The target is the Immunity MXAN-0049 protein domain-containing protein from Oleiphilus messinensis.

Target sequence: MNYYQLSRNHFEDYGVTQNPVLPGHTSFLTGHVIHDTLPVLEFEVNYPDDVPLPHLFGNRVPLISPEMAGVMSSVGIDNFELFPALITNPISGKKWDNYLAFNVVGLVKAADMQRSSFDELMSAGIDNMETPLVAFREVVLIGEKLAGLKMFRMLESPDTLIVNETLVDALSENRPEDGWRVMVTDVDVS

Starting binder sequence: KIISEKLKNKLKEKIDKSKVPESIKKEFKKLLERAKNGEIDEDSAIKAFTLLTGIQLKDEDLN

This is the structural model for those sequences.
């Protein structure tokens, strides 16, 4: 079973310029189910009107298209939650009201830290941190921890989204005419 | 690439105005000093800022 990192196309200069205000301690990166009732989440972006949005992008509050979320569901992925989003380019006034804020439930500690290449950003034992926060240059996964997983975020780097071959094949088979506008990067398994 | 003093100070101001916990602000400021010393790459410091705050820096912030 092959594994991949799924991310937005990092060669583009565009992205989210303002995230929504979240109530209390709500987070889309801790792997917890969000129990709060959320309003429609409002984002601002700087994509020009003639540049399509990526089907997966954002940062602190990830965004996904309904098309890509549908493909995830079609292969039996169910460890995520979707919340209505409104995306606006404040300069042009263009709006996208079909995108969804995307919460992956459950963080997985699957990195082989001996074989992975990373920068340590924050040390273990600092307030509210169970493990070091890292920035991977190359992530190597521990194969014994991956059985049955199709999609998860890394506990060591919560903005890192890992997907298996089953999802990647389904994305390829259902590719929209303009493409997904995402990157799929091979990940080594030890 | 070593973070410039200008970008370091801008990130420090932005984290101080953010709503992250004070312990996270303190740890991020230590990260900025490590970045200024060349121990943390500039891109890694920017990524940490965005992850912690949700703010994506614009090109003008990076100049």
């Amino acid at each position: 079973m092959n594994y991949y990192q799924l991310s937005r196309n990092h060669f583009e200069d565009y992205g989210v310029t303002q995230n929504p205000v979240l109530p209390g301690h709500t987070s889309f990166l801790t792997g917890h189910v969000i129990h709060d009732t959320l309003p429609v989440l409002e984002f601002e972006v700087n994509y020009p009107d003639d540049v399509p949005l990526p089907h997966l992008f954002g940062n602190r509050v990830p965004l996904i298209s309904p098309e890509m979320a549908g493909v995830m569901s079609s292969v039996g992925i169910d460890n995520f939650e979707l919340f209505p989003a409104l995306i606006t380019n404040p300069i042009s006034g263009k709006k996208w009201d079909n995108y969804l804020a995307f919460n992956v439930v459950g963080l997985v500690k699957a990195a082989d830290m001996q074989r992975s290449s990373f920068d340590e950003l924050m040390s273990a034992g600092i307030d509210n941190m169970e493990t070091p926060l890292v920035a991977f240059r190359e992530v190597v996964l521990i194969g014994e921890k991956l059985a049955g997983l199709k999609m998860f975020r890394m506990l060591e780097s919560p903005d890192t989204l890992i997907v298996n071959e089953t999802l990647v094949d389904a994305l390829s088979e259902n590719r929209p005419e303009d493409g997904w506008r995402v990157m799929v990067t091979d990940v080594d398994v030890s | 690439k070593i973070i410039s003093e200008k970008l370091k100070n801008k990130l420090k101001e932005k984290i101080d105005k953010s709503k992250v916990p004070e312990s996270i602000k303190k740890e991020f400021k230590k990260l900025l000093e490590r970045a200024k010393n060349g121990e943390i790459d500039e891109d890694s410091a920017i990524k940490a800022f965005t992850l912690l705050t949700g703010i994506q820096l614009k090109d003008e912030d990076l100049n």

Every structure and outcome here is a computational prediction, not a measurement.

The first variant is L31V+I55H. Binder L31, in helix 2, rests against target L121, while I55, in a loop, has no lasting contact. Predicted engagement of the target wanes, and the starting design remains the incumbent. The variant cannot be placed reliably on the target. Valine may be too short to reach L121, but the histidine could also be responsible.

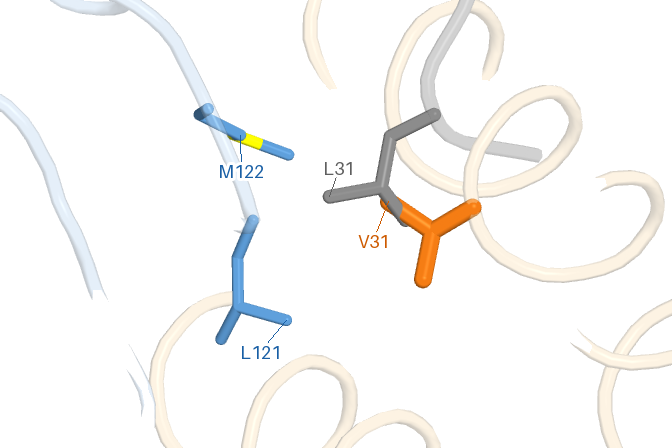
L31V beside target L121 and M122, with the old side chain in gray, the new one in orange and target residues in blue. Dashes in these pictures mark polar contacts in a single prediction; the text counts only contacts that most of the models share.

Here A48V+G54S is examined. Binder A48, in helix 3, only grazes target L121, and the loop residue G54 has no regular partner. Predicted binding is essentially unaffected, so neither mutation is kept. V48 reaches target L121 and M122, and S54 hydrogen-bonds to the backbone of target H25. Binder I24, I40 and L51 also pick up contacts. A longer list of contacts need not mean a more favorable interface.

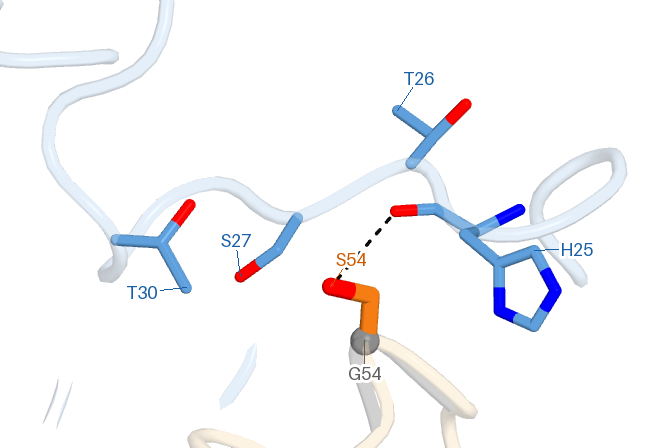
G54S near target H25, T26, S27 and T30, with the old binder laid onto the new pose.

L31F+R34P alters helix 2, where L31 meets target L121 and R34 hydrogen-bonds to the backbone of target E120 and L121. The pair makes for a worse predicted binder and is dropped. No dependable complex emerges. Proline cannot donate arginine's hydrogen bonds and tends to break helices, while phenylalanine may fit poorly in a space suited to leucine.

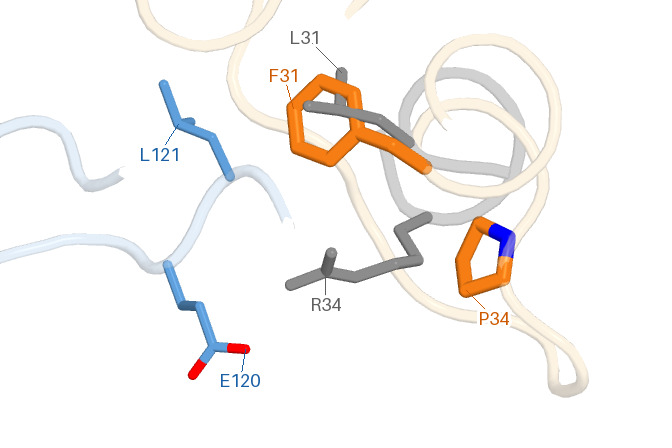
L31F+R34P beside target E120 and L121, with the variant laid onto the earlier design's pose.

L51I+L52V changes neighbors in helix 3. Binder L51 sits against target L29, L133 and P158, and L52 against target M122. Predicted engagement intensifies greatly, and this variant becomes the incumbent. I51 and V52 keep the same partners, while binder I24 now reaches target I126 and M129, and binder I40 reaches target L121. Both new side chains branch close to the backbone, which may let the binder settle more snugly on this hydrophobic surface. The gain belongs to the pair, since neither mutation is tested alone.

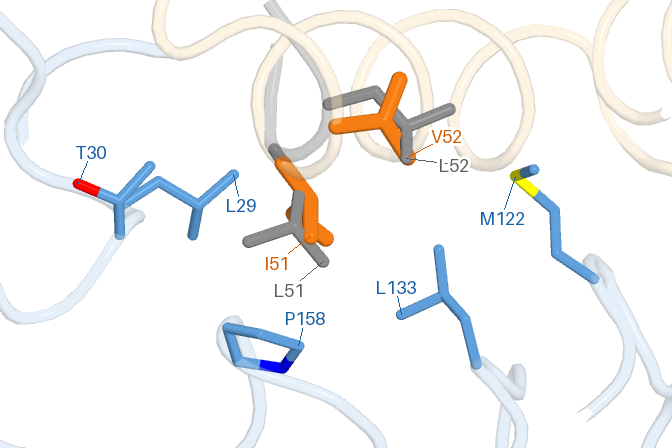
L51I+L52V among target L29, T30, M122, L133 and P158, with the old binder laid onto the new pose.

Next comes A48T+Q56E. Binder A48 now brushes target L121 and L133, while Q56, in the loop after helix 3, lies along target L22 and R60 and hydrogen-bonds to the R60 backbone. Predicted binding is enhanced, and the new incumbent carries both mutations along with I51 and V52. T48 contacts target M122, from which V52 draws back. E56 stays against L22 and R60, but its hydrogen bond goes to target S27. A negative charge near that arginine plausibly helps, as might the modest added bulk at position 48.

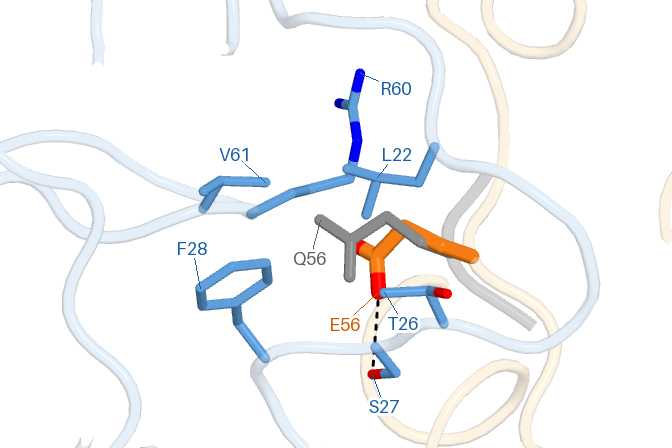
Q56E among target L22, T26, S27, F28, R60 and V61.

In I24M+I40L, the helix 2 residue I24 starts out against target I126 and M129, and the loop residue I40 against target L121. This makes for a much worse predicted binder, and the incumbent stands. L40 keeps its partner, and M24 even adds target M122 and D127. Elsewhere, though, binder K47 loses its packing with target L29, and binder D59 with target N19. The new shapes may shift the binder enough to loosen distant contacts.

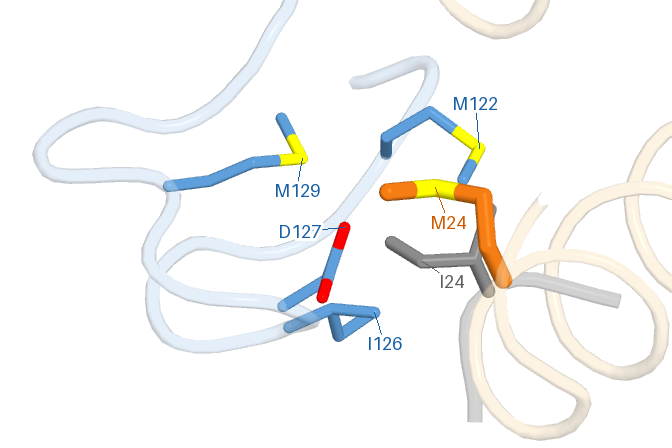
I24M beside target M122, I126, D127 and M129.

E56H+D59S replaces acidic residues in the binder's C-terminal loop. E56 touches target L22, S27 and R60, while D59 hydrogen-bonds to the side chain and backbone of target N19 and forms a salt bridge with R60. Predicted engagement falls sharply, and the variant is discarded. Its position on the target is uncertain. The likely cause is the removal of negative charge around R60, since neither replacement can pair with arginine as a carboxylate does.

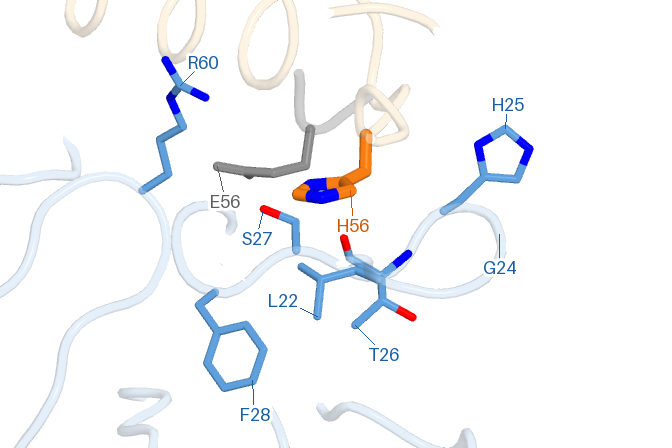
E56H near target L22, H25, S27, F28 and R60.

Here S44T+K47R is examined, both in helix 3. S44 touches target L121, and K47 lies against target L29 and forms a salt bridge with target D159. Predicted binding is greatly diminished, so the incumbent stays. Yet T44 and R47 retain all these interactions, and binder V52 regains target M122. The contacts do not explain the loss.

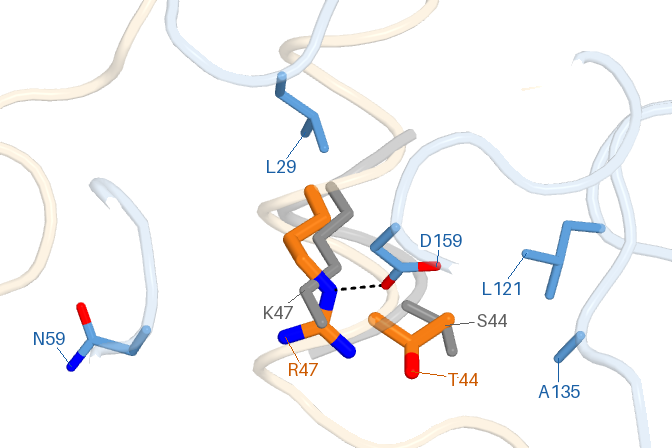
S44T+K47R with target L29, N59, L121, A135 and D159.

T48F+V52T also falls in helix 3, where T48 contacts target M122 and V52 only skims target M122 and L133. The result is a far worse predicted binder, with no trustworthy placement, and it is set aside. Designs with alanine, valine or threonine at position 48 all dock, so an aromatic ring may be too large there. T52 also brings a hydroxyl toward a nonpolar patch.

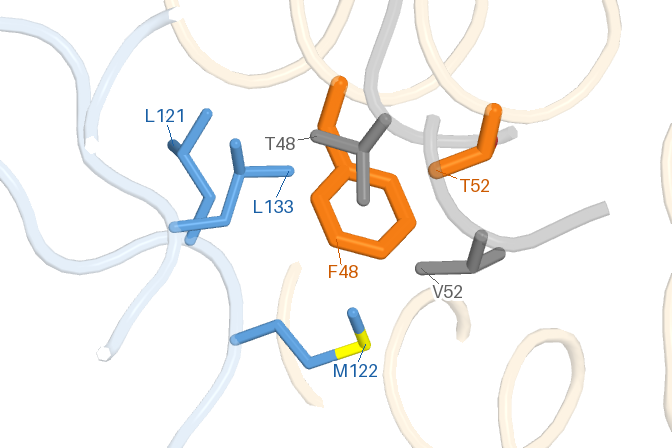
T48F+V52T beside target L121, M122 and L133.

R34I+I55E changes separate parts of the interface. Binder R34 hydrogen-bonds to the backbone of target E120, and I55 in the incumbent leans on target H25. Predicted engagement drops steeply, and neither mutation is retained. The complex no longer takes a well-defined form. Isoleucine has no side-chain donor for that backbone bond, and glutamate puts a charge where a hydrophobic group sat. Both positions also featured in earlier losses, though never alone.

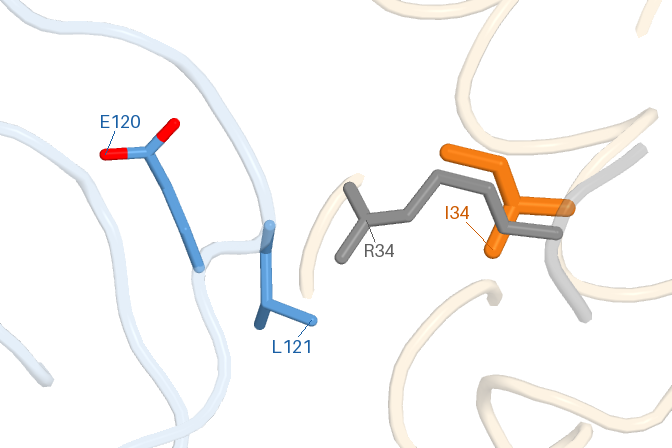
R34I next to target E120 and L121.

Consider K47H+D59N. Binder K47 forms a salt bridge with target D159, and binder D59 forms one with target R60 while also holding target N19. Predicted binding is severely diminished, leaving the incumbent in place. No convincing binding mode is found. Histidine is shorter than lysine and mostly neutral, and asparagine has aspartate's shape without its charge, so both bridges are probably forfeited.

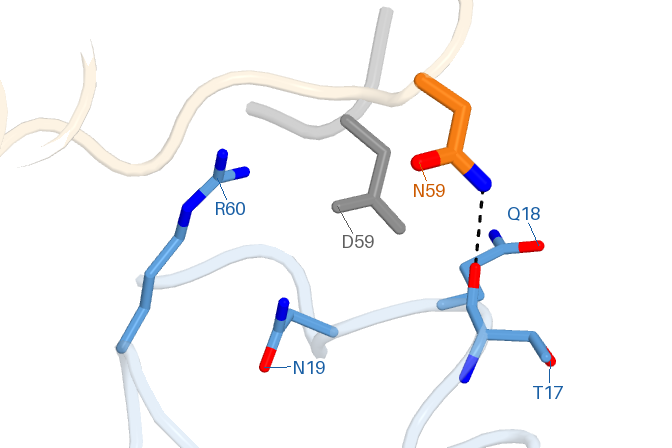
D59N near target T17, Q18, N19 and R60.

In E27L+L62Y, the helix 2 residue E27 begins against target M122 and I126, with a hydrogen bond to target S123. Binder L62, near the C-terminus, has only a glancing contact with target R60. The pair makes for a much poorer predicted binder and is not adopted. The pose is again unreliable. Leucine might suit the hydrophobic neighbors but cannot bond to the serine, and an effect of the bulky tyrosine cannot be excluded.

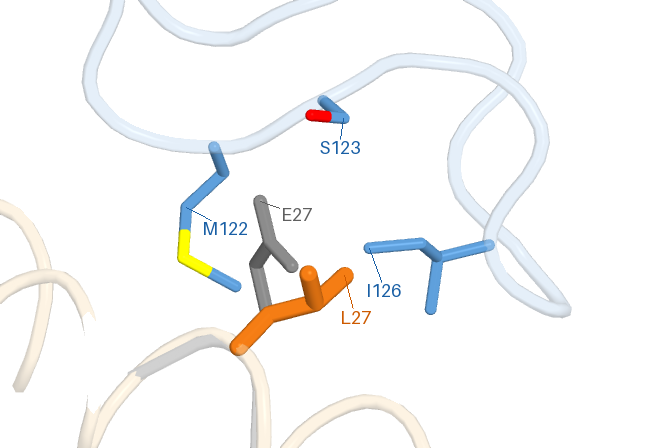
E27L beside target M122, S123 and I126, with the variant laid onto the earlier design's pose.

A35S+T50D pairs a helix 2 residue that has no consistent target contact with T50, which meets target L29 from helix 3. Predicted engagement wanes markedly, and the incumbent holds. The variant finds no settled position. Pressing a charged aspartate against leucine would cost it its surrounding water with little in return, although S35 might also disturb the binder's own fold.

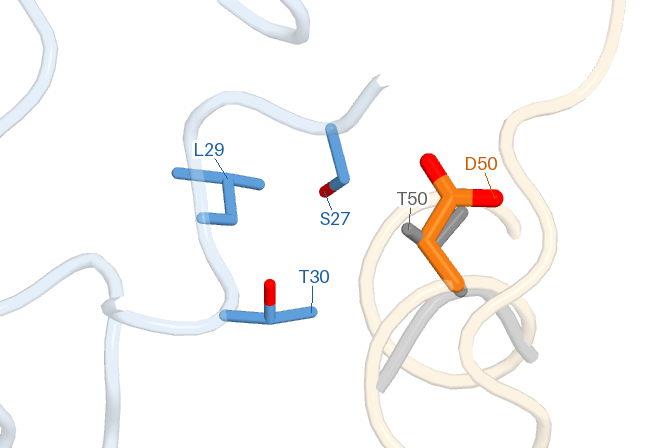
T50D near target S27, L29 and T30.

Here E56Y+D59N is examined, replacing the acids that contact target L22, S27, N19 and R60. Predicted binding is strongly diminished, and the variant is rejected. Y56 touches target L22 and V61 and hydrogen-bonds to the backbone of target P20. N59 keeps a bond to the N19 backbone and touches target Q18, but the salt bridge is gone. Binder L57 also loses its backbone hydrogen bond to R60, and binder T50 and I51 lose target L29. The acids appear to anchor the loop, and perhaps helix 3 with it.

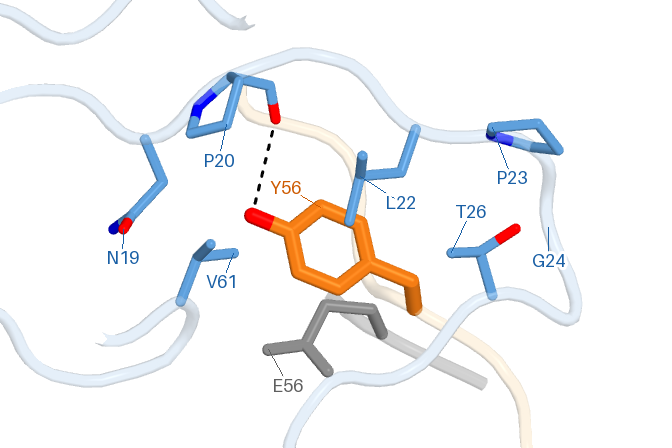
E56Y among target N19, P20, L22, P23 and V61.

E27Q+L31K alters the face of helix 2, where E27 meets target M122, S123 and I126, and L31 meets target L121. This makes for a far worse predicted binder, and the incumbent is unchanged. The binder adopts a different pose, with Q27 against target F11 and M183, and K31 forming a hydrogen bond to the backbone of target V184 and a salt bridge with target D186. Lysine is probably unwelcome beside L121, and the new bridge belongs to a less favorable arrangement overall.

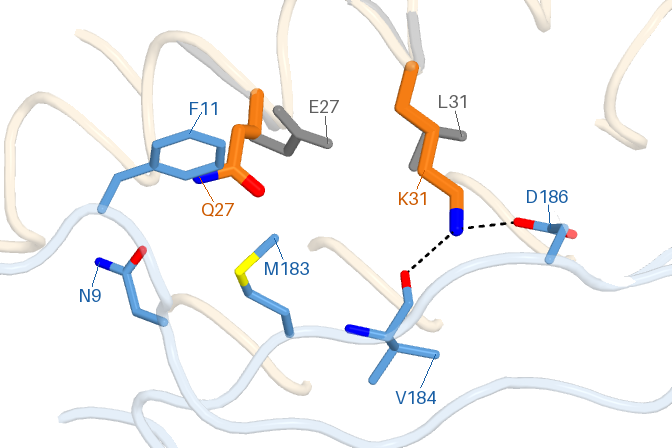
E27Q+L31K with target N9, F11, M183, V184 and D186, the old binder being laid onto the new pose.

In F28Y+D59H, the helix 2 residue F28 starts at the fringe of target M122, while D59 ties the loop to target N19 and R60. Predicted engagement weakens greatly, and neither mutation is carried forward. Y28 makes fuller contact with M122, but H59 touches only target Q18. Helix 3 also rearranges its contacts: I46, T48 and V52 gain partners, while S44 loses target L121, and K47 and T50 lose target L29. Losing the aspartate's anchoring is a plausible cause, as every variant that replaces it fares much worse, albeit always with a second mutation.

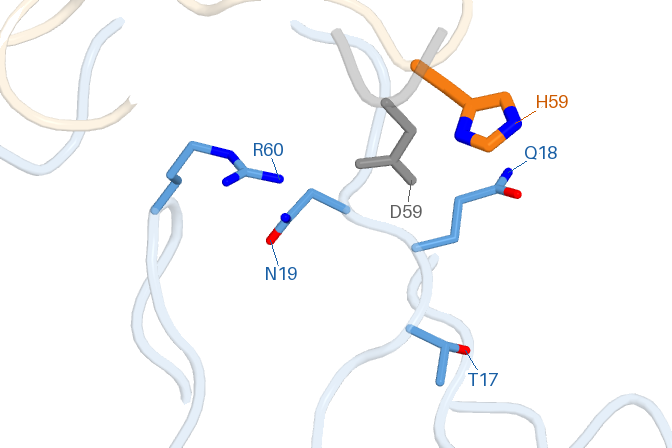
D59H near target T17, Q18, N19 and R60.

The best design overall is A48T+L51I+L52V+Q56E, which has a confidently modelled interface and is predicted to bind far better than the starting design.

Final binder sequence: KIISEKLKNKLKEKIDKSKVPESIKKEFKKLLERAKNGEIDEDSAIKTFTIVTGIELKDEDLN

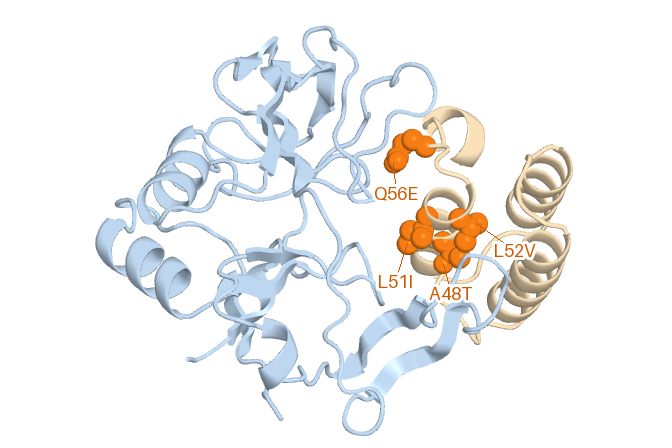
The whole final complex, with the target in pale blue, the binder in pale orange and the side chains that differ from the start as orange spheres.

The predictions favor a closely fitted hydrophobic center. Binder I51 meets target L29, L133 and P158, with T50 also on L29. Binder L31, I40 and S44 surround target L121, T48 meets target M122, and I24 covers target I126 and M129. The favored side chains here are small or aliphatic, with the branched pair I51 and V52 giving the largest gain.

Around this center, the predictions favor specific polar partners: binder E27 for target S123, R34 for the backbone of target E120, and K47 for target D159. In the C-terminal loop they favor a hydrophobic I55 against target H25, and acidic E56 and D59 near target R60, bonded to target S27 and N19 respectively. The backbone of binder L57 also holds R60.

They disfavor variants that put aromatic rings at binder positions 31 or 48, place charges against target L121 or L29, or strip the loop of its acids. Even conservative swaps that keep or add contacts can lose heavily. Because all mutations come in pairs, each single-position preference remains an inference.